Side-chain edits in a nanobody directed at NATD1

The target is protein NATD1 from Decapoda.

Target sequence: MLAAAGGGRRRVAAAACLTARTMAKAAGQQLNVIHDTHNMEFYVKLGEDKAYLQYDILNPKTKAVDLQHTVVPETFRGQGIGKVLAKEAFEYFIGRDQQMKLTCWYLKKYYKDNPLPQYTEKIIQS

Starting nanobody, numbered sequentially along the chain: ELQLVESGGGLVQAGGSLTVSCAASGRISSNYFTGWSRQAPGKERELVAGIFSDGSLDYADTVKGRFTISRDNAKNTLYLQMNSLKPEDTAMYYCAAEDISDDDAFQEYWGQGTQVTVSG

Backbone model:
Amino acid sequence: MLAAAGGGRRRVAAAACLTARTMAKAAGQQLNVIHDTHNMEFYVKLGEDKAYLQYDILNPKTKAVDLQHTVVPETFRGQGIGKVLAKEAFEYFIGRDQQMKLTCWYLKKYYKDNPLPQYTEKIIQS
Amino acid sequence: ELQLVESGGGLVQAGGSLTVSCAASGRISSNYFTGWSRQAPGKERELVAGIFSDGSLDYADTVKGRFTISRDNAKNTLYLQMNSLKPEDTAMYYCAAEDISDDDAFQEYWGQGTQVTVSG
């Protein structure tokens, strides 16, 4: 499959739109944040568990999203994993010019604690 | 561990008023977020009103000017005063609290809900 490398490269880029990985750090540990665009979640694997941030499409025409739920398993709390998930999600949608509704109290707190102008520009006030 | 019990829901005529309450079983820390959400049949759950740890308030646009959230720390009780009620306010109202330690913990505590029905 000789042309697969070139075609695979473009198919890999398309697959990256379905699933993407970002390296981040929390509590001195390197975290691999995976964005599963099919299941609409960002997550970090934690052995047999995971920490995740789930969203839904709010408006298919504008591609606005509703960030709905952030869960960090209790045994992993205190390591900043929730902040890593919030930061990754905000940066992803801001970078794609997508507006965000915050239906999660944790994410409202994260924004309140980190009121960057680029966040304010993309967060739907409701 | 932390238990939240809503009360005060019921049937009310459009234009009427109702107060719902949420009693917490224990003391809530200073980093605590508290608030009300609601879910109408066939609709997504939405945030209605919240109190952040610095005392600032947040309201959904659909309830601004009609609803008032408050908290009595001595009684560990959260209140939602609902005025000028509309049939669109009909929903199950849920109290929520988030116990945030000195870590970035994210455990949410939810009550079982209290039904508010506004007839027209």

All structures and outcomes described here are computed predictions, and none has been tested by experiment.

(1) The first mutant carries Gly35→Asn in CDR1 of the binder, where the glycine only grazes target Trp105. Predicted affinity is compromised, and the starting design is retained. The mutant cannot be placed on the target with confidence, so its contacts are unknown, but there may be too little room for a polar side chain beside the indole ring.

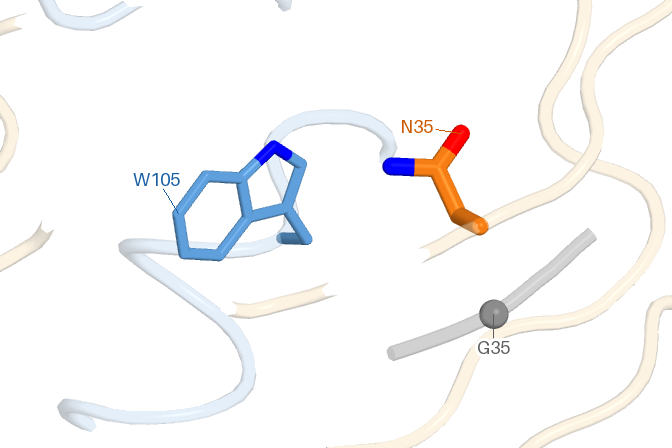
Gly35→Asn beside target Trp105, with the old side chain in gray, the new one in orange and the target in blue. In every panel, a dashed line is a polar contact in that particular model; the text follows the consensus of the predictions, so the two can differ.

(2) Ile100→Glu and Phe106→Tyr are made together in CDR3, where Ile100 rests against target Lys109 and Phe106 just reaches target Val72. The pair is expected to raise affinity greatly, and this mutant becomes the best design so far. Glu100 still lies against Lys109, the binder's new Tyr106 meets the target's own Tyr106, and framework Leu47 gains contact with target Cys104. A carboxylate plausibly suits the neighbouring lysine, and tyrosine adds a hydroxyl while preserving the ring, but neither edit can be credited alone.

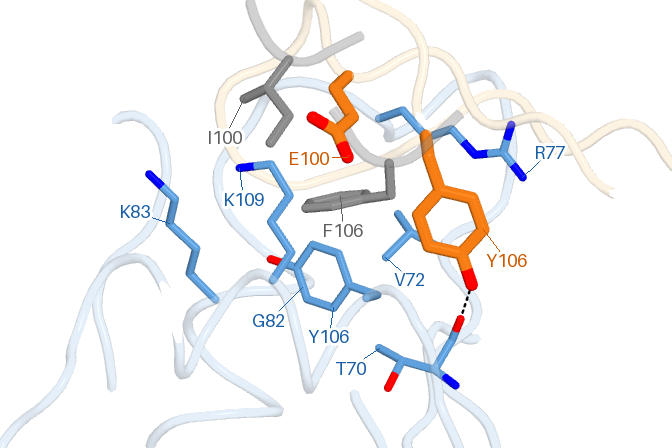
Ile100→Glu and Phe106→Tyr, with target residues including Val72, Arg77, Tyr106 and Lys109.

(3) Gly50→Glu in CDR2 is combined with Tyr106→Leu in CDR3. The glycine lightly touches target Trp105, and the tyrosine lies against target Tyr106. The result is predicted to be a far worse binder than the best design so far, and both edits are dropped. No reliable pose emerges. Crowding a charge against Trp105 and removing an aromatic ring are both possible causes.

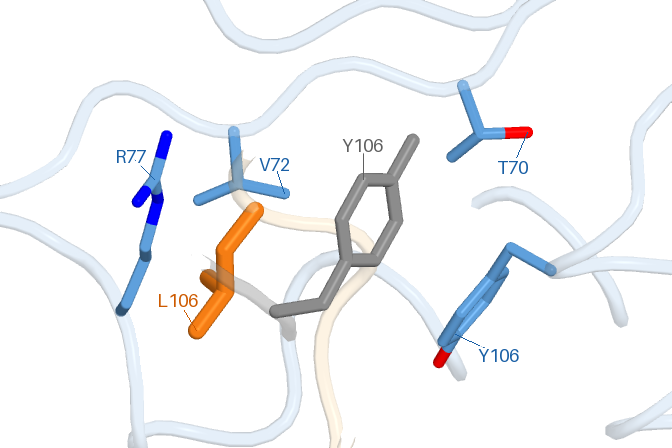
Binder Tyr106→Leu, with target Thr70, Val72, Arg77 and Tyr106.

(4) Glu100→Tyr and Asp104→Thr both alter CDR3. Glu100 contacts target Lys109, while Asp104 sits against target Gly80 and hydrogen-bonds to the backbone of target Gln79, Gly80, Ile81 and Gly82. The predicted effect is strongly unfavorable for binding, and neither edit is kept. The pose is again too uncertain to interpret, although removing two carboxylates from sites suited to negative charge is a reasonable explanation.

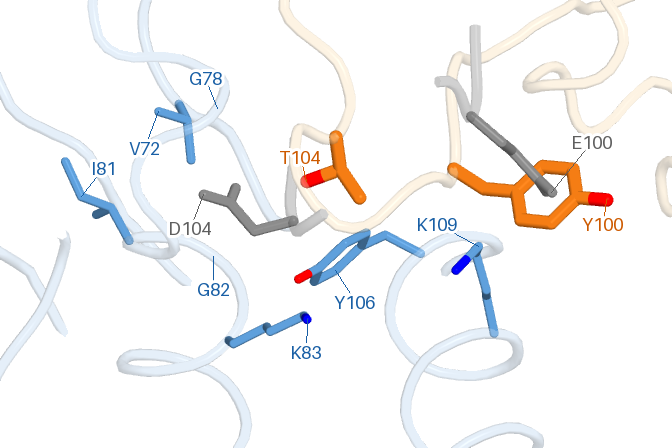
Glu100→Tyr and Asp104→Thr, with the mutant laid onto the earlier design's pose near target Ile81, Gly82 and Lys109.

(5) Glu98→Gln changes a CDR3 residue that has no consistent contact with the target. Predicted affinity is improved, and the edit is carried forward. Gln98 forms a hydrogen bond to the backbone of target Thr70. The likely reason is that an amide, though almost the same size as a carboxylate, can donate a hydrogen bond to a backbone carbonyl.

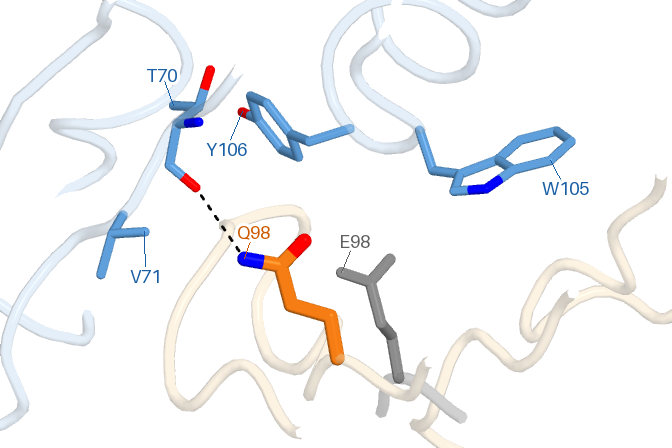
Glu98→Gln, with target Thr70, Val71, Trp105 and Tyr106.

(6) Asp104→Val replaces the CDR3 aspartate, which now lies against target Val72 and Gly80 and bonds to the backbone of Ile81 and Gly82. The edit is expected to lower affinity and is set aside. Valine makes no lasting contact with the target. Ile81 and Gly82 begin a helix, where exposed backbone NH groups typically attract a carboxylate, and a hydrocarbon side chain presumably leaves them without that partner.

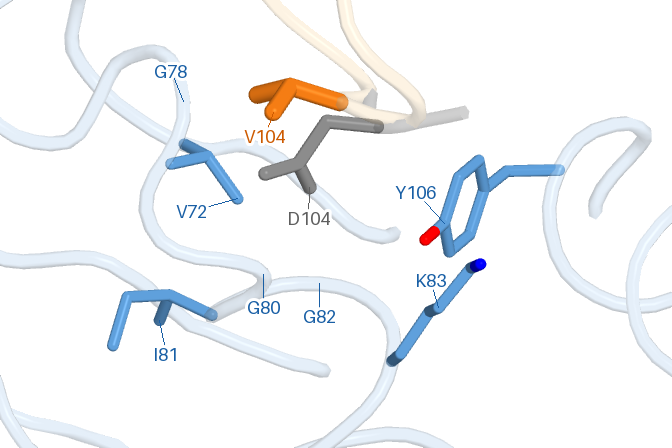
Asp104→Val, with target residues including Val72, Gly80, Ile81 and Gly82.

(7) Asp103→Pro alters the adjacent CDR3 residue, whose backbone hydrogen-bonds to target Tyr106. This mutant is predicted to be a worse binder, so Asp103 stays. Proline only brushes target Lys83 and Tyr106. Binder Ala105 gains contact with target Arg77, but Asp104 loses its bonds to target Ile81 and Gly82, which suggests that the constrained proline backbone draws the loop away from the start of the helix.

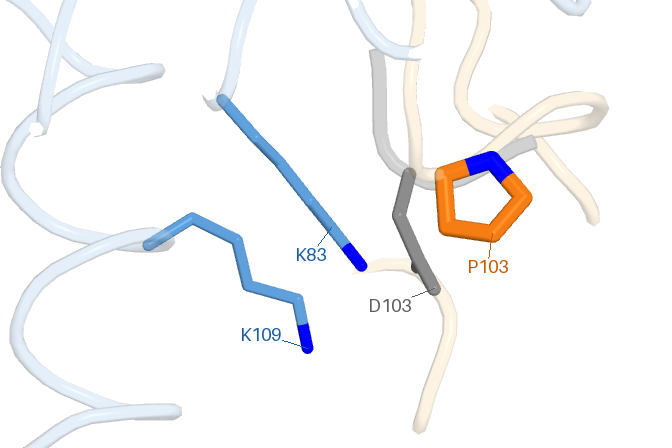
Asp103→Pro, with target Lys83 and Lys109.

(8) Ala105→His replaces a CDR3 alanine that nestles against target Thr70 and Tyr106 and shares a backbone hydrogen bond with target Val72. The computed effect is about neutral for binding, and alanine is retained. Histidine lies instead against target Pro73, Glu74 and Arg77. Binder Asp104 exchanges its bonds to target Ile81 and Gly82 for one to the Gly78 backbone, binder Asp102 forms a salt bridge with Arg77, and binder Ser37 bonds to target Trp105. The gains of this rearrangement appear to offset its losses.

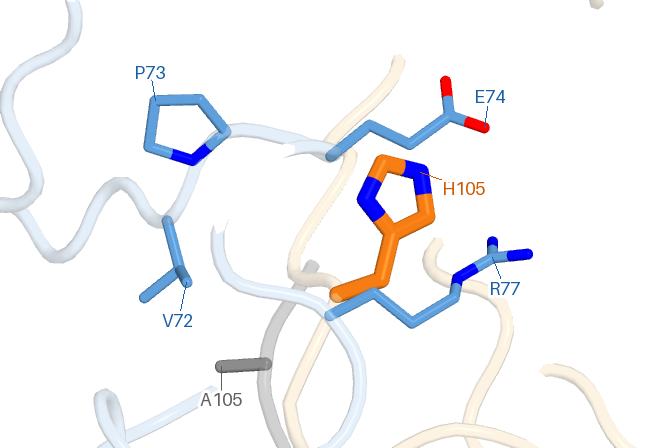
Ala105→His, with the old binder laid onto the new pose beside target Val72, Pro73, Glu74 and Arg77.

(9) Asp103→Trp returns to the CDR3 aspartate whose backbone bonds to target Tyr106. Predicted affinity is severely compromised, and the edit is discarded. Tryptophan spreads over target Gly82, Lys83, Tyr106, Lys109 and Tyr110, so the extent of contact does not explain the result. The backbone bond is no longer seen, however, and a small acid may suit these lysines better than a bulky ring.

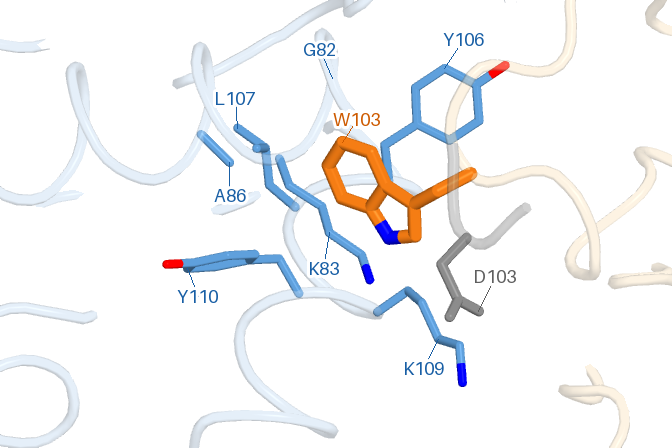
Asp103→Trp, with target residues including Gly82, Lys83, Tyr106, Lys109 and Tyr110.

(10) Gly50→Leu in CDR2 accompanies Gln107→Glu in CDR3. The original residues make only glancing contact, with target Trp105 and Arg77 respectively. Together the edits are expected to lower affinity sharply, and neither is adopted. Glu107 has no stable partner. Leu50 and binder Ala96 now touch Trp105, but binder Phe52 and Asp58 lose it, and Leu47 loses target Thr103. Leucine may fill space that the indole needs, as glutamate may in the third mutant, although neither mutant isolates position 50.

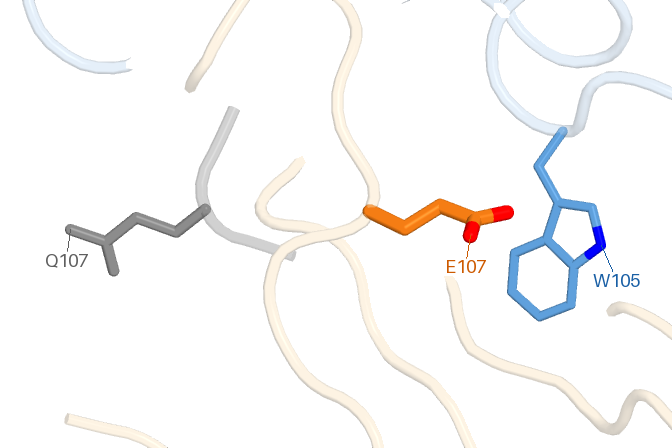
Gln107→Glu, with the old binder laid onto the new pose and target Trp105 drawn.

(11) Phe33→Ile changes a CDR1 residue that rests on target Trp105 in the best design so far. The mutant is predicted to be a better binder and takes that design's place. Isoleucine touches both Trp105 and Tyr106 of the target, and framework Arg45 gains a hydrogen bond to target Thr103. The smaller, branched side chain probably fits the two aromatic residues more closely than another ring does.

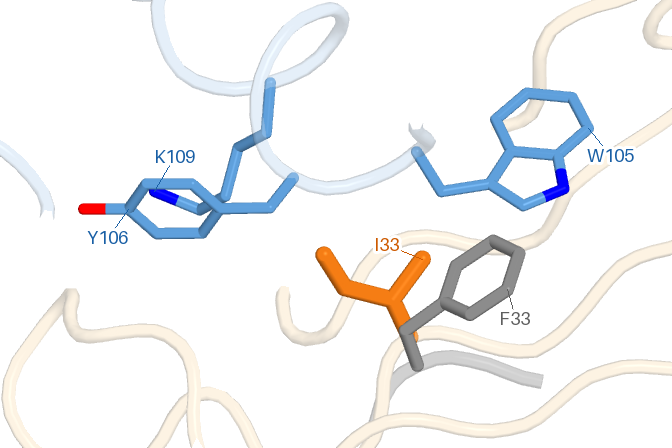
Phe33→Ile, with target Trp105, Tyr106 and Lys109.

(12) Ala105→Phe replaces the CDR3 alanine that contacts target Thr70 and Tyr106 and pairs with the Val72 backbone. The modelled effect is unfavorable for binding, and the edit is not kept. Phenylalanine merely skims Val72. Binder Gln98 shifts its bond from the backbone of target Thr70 to that of Tyr106, binder Arg45 touches target Thr103 without its recently gained bond, and binder Asp99 loses a salt bridge to target Arg77, which Asp102 now contacts. The ring seems not to fit where the methyl group sat.

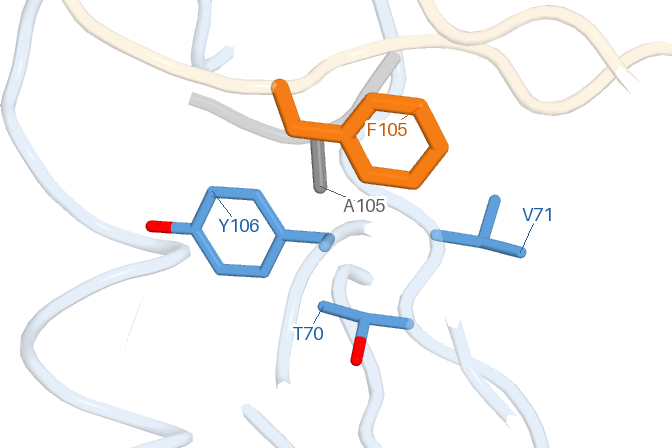
Ala105→Phe, with target Thr70, Val71 and Tyr106.

(13) Ser56→Asp alters a CDR2 serine that hydrogen-bonds to target Lys112. The edit is expected to leave affinity essentially intact, and serine remains. Aspartate lies against Lys112 and forms a salt bridge with it, but binder Glu100 loses its salt bridge to target Lys109, and Arg45 loses a bond to target Thr103. These changes may cancel, and another acid may add little where binder Asp54 already pairs with the lysine.

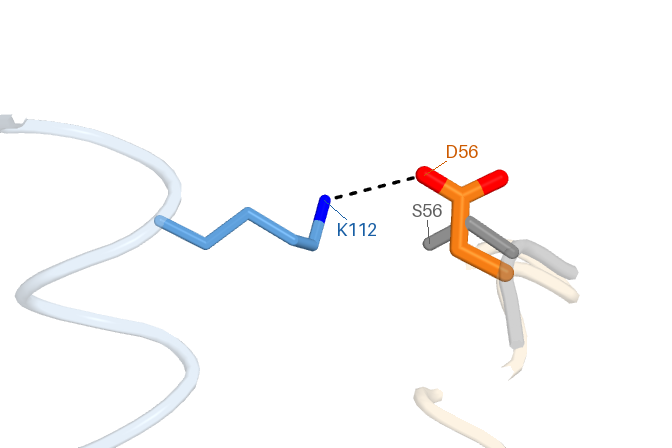
Ser56→Asp, with target Lys112.

(14) Asp104→Ile replaces the CDR3 aspartate that touches target Val72 and Gly80 and bonds to the backbone of Gly80, Ile81 and Gly82. Predicted affinity is greatly compromised, so aspartate is retained. Isoleucine settles against target Arg77 instead. The binder also loses the Asp99 salt bridge to Arg77, and hydrogen bonds from its Tyr106 to target Gly78 and its Arg45 to target Thr103. As with valine, the likely cause is a side chain unable to accept hydrogen bonds from the start of the helix.

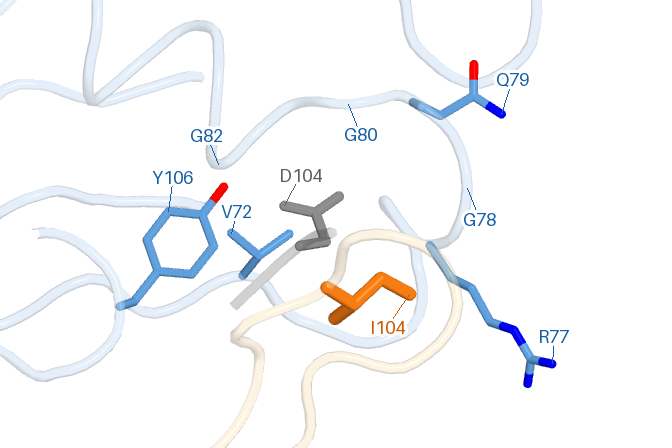
Asp104→Ile, with target residues including Val72, Arg77, Gly78, Gly80 and Gly82.

(15) Ala105→Asn again changes the CDR3 alanine held against target Thr70, Tyr106 and the Val72 backbone. This mutant is predicted to be a worse binder and is not carried forward. Asparagine keeps only a faint contact with Val72. Binder Gln98 gains a bond to the target Tyr106 backbone and Glu108 reaches target Val71, but Arg45 trades a bond to target Thr103 for simple contact, Asp99 loses its bridge to target Arg77, and Asp103 loses its bond to target Tyr106. All three larger residues apparently leave the alanine's site, and only histidine finds enough compensation.

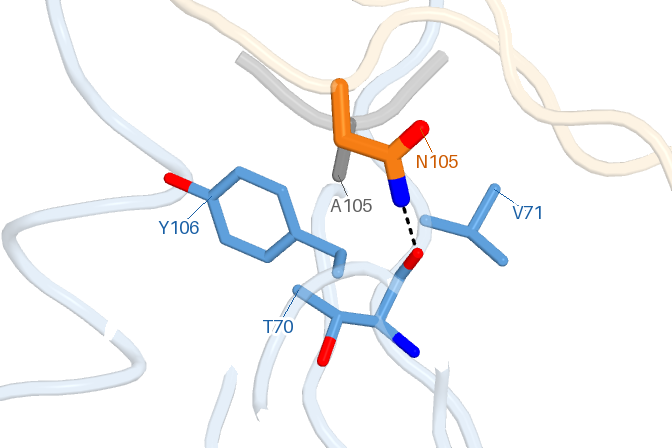
Ala105→Asn, with target Thr70, Val71 and Tyr106.

The best design overall is the eleventh mutant, which combines Phe33→Ile, Glu98→Gln, Ile100→Glu and Phe106→Tyr. It is predicted to bind far better than the starting nanobody, and its interface is modelled with confidence.

Final sequence: ELQLVESGGGLVQAGGSLTVSCAASGRISSNYITGWSRQAPGKERELVAGIFSDGSLDYADTVKGRFTISRDNAKNTLYLQMNSLKPEDTAMYYCAAQDESDDDAYQEYWGQGTQVTVSG

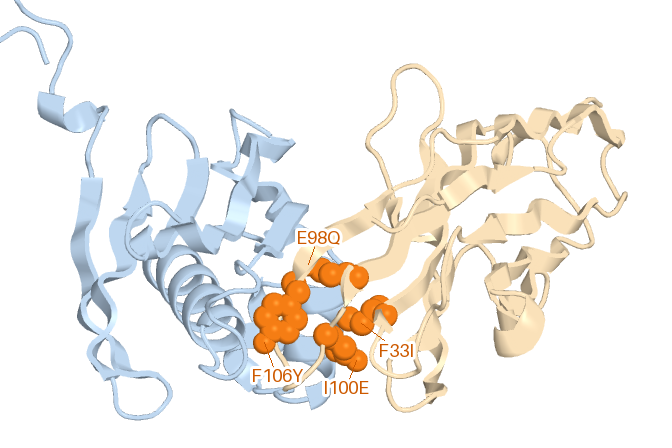
The whole final complex, with the target in pale blue, the binder in pale orange and the side chains that differ from the start as orange spheres.

The predictions favor a binder that surrounds target Trp105 with hydrophobic side chains and meets the nearby basic residues with acids. Binder Ile33, Leu47 and Phe52 provide the hydrophobic surface, with isoleucine preferred to phenylalanine at position 33. Binder Asp54, Asp58, Asp99, Glu100 and Asp103 pair with target Lys112, Lys108, Arg77, Lys109 and Lys83, respectively.

They also favor a CDR3 that engages the target's backbone: an amide at position 98 for Thr70, an aspartate at 104 for Gly80 to Gly82, a small alanine at 105 whose main chain pairs with Val72, and a tyrosine at 106 for Gly78. They disfavor branched hydrophobic residues at 104, proline or tryptophan at 103, phenylalanine or asparagine at 105, and asparagine in place of Gly35. Gly50 also seems best left small, although that evidence comes only from paired edits.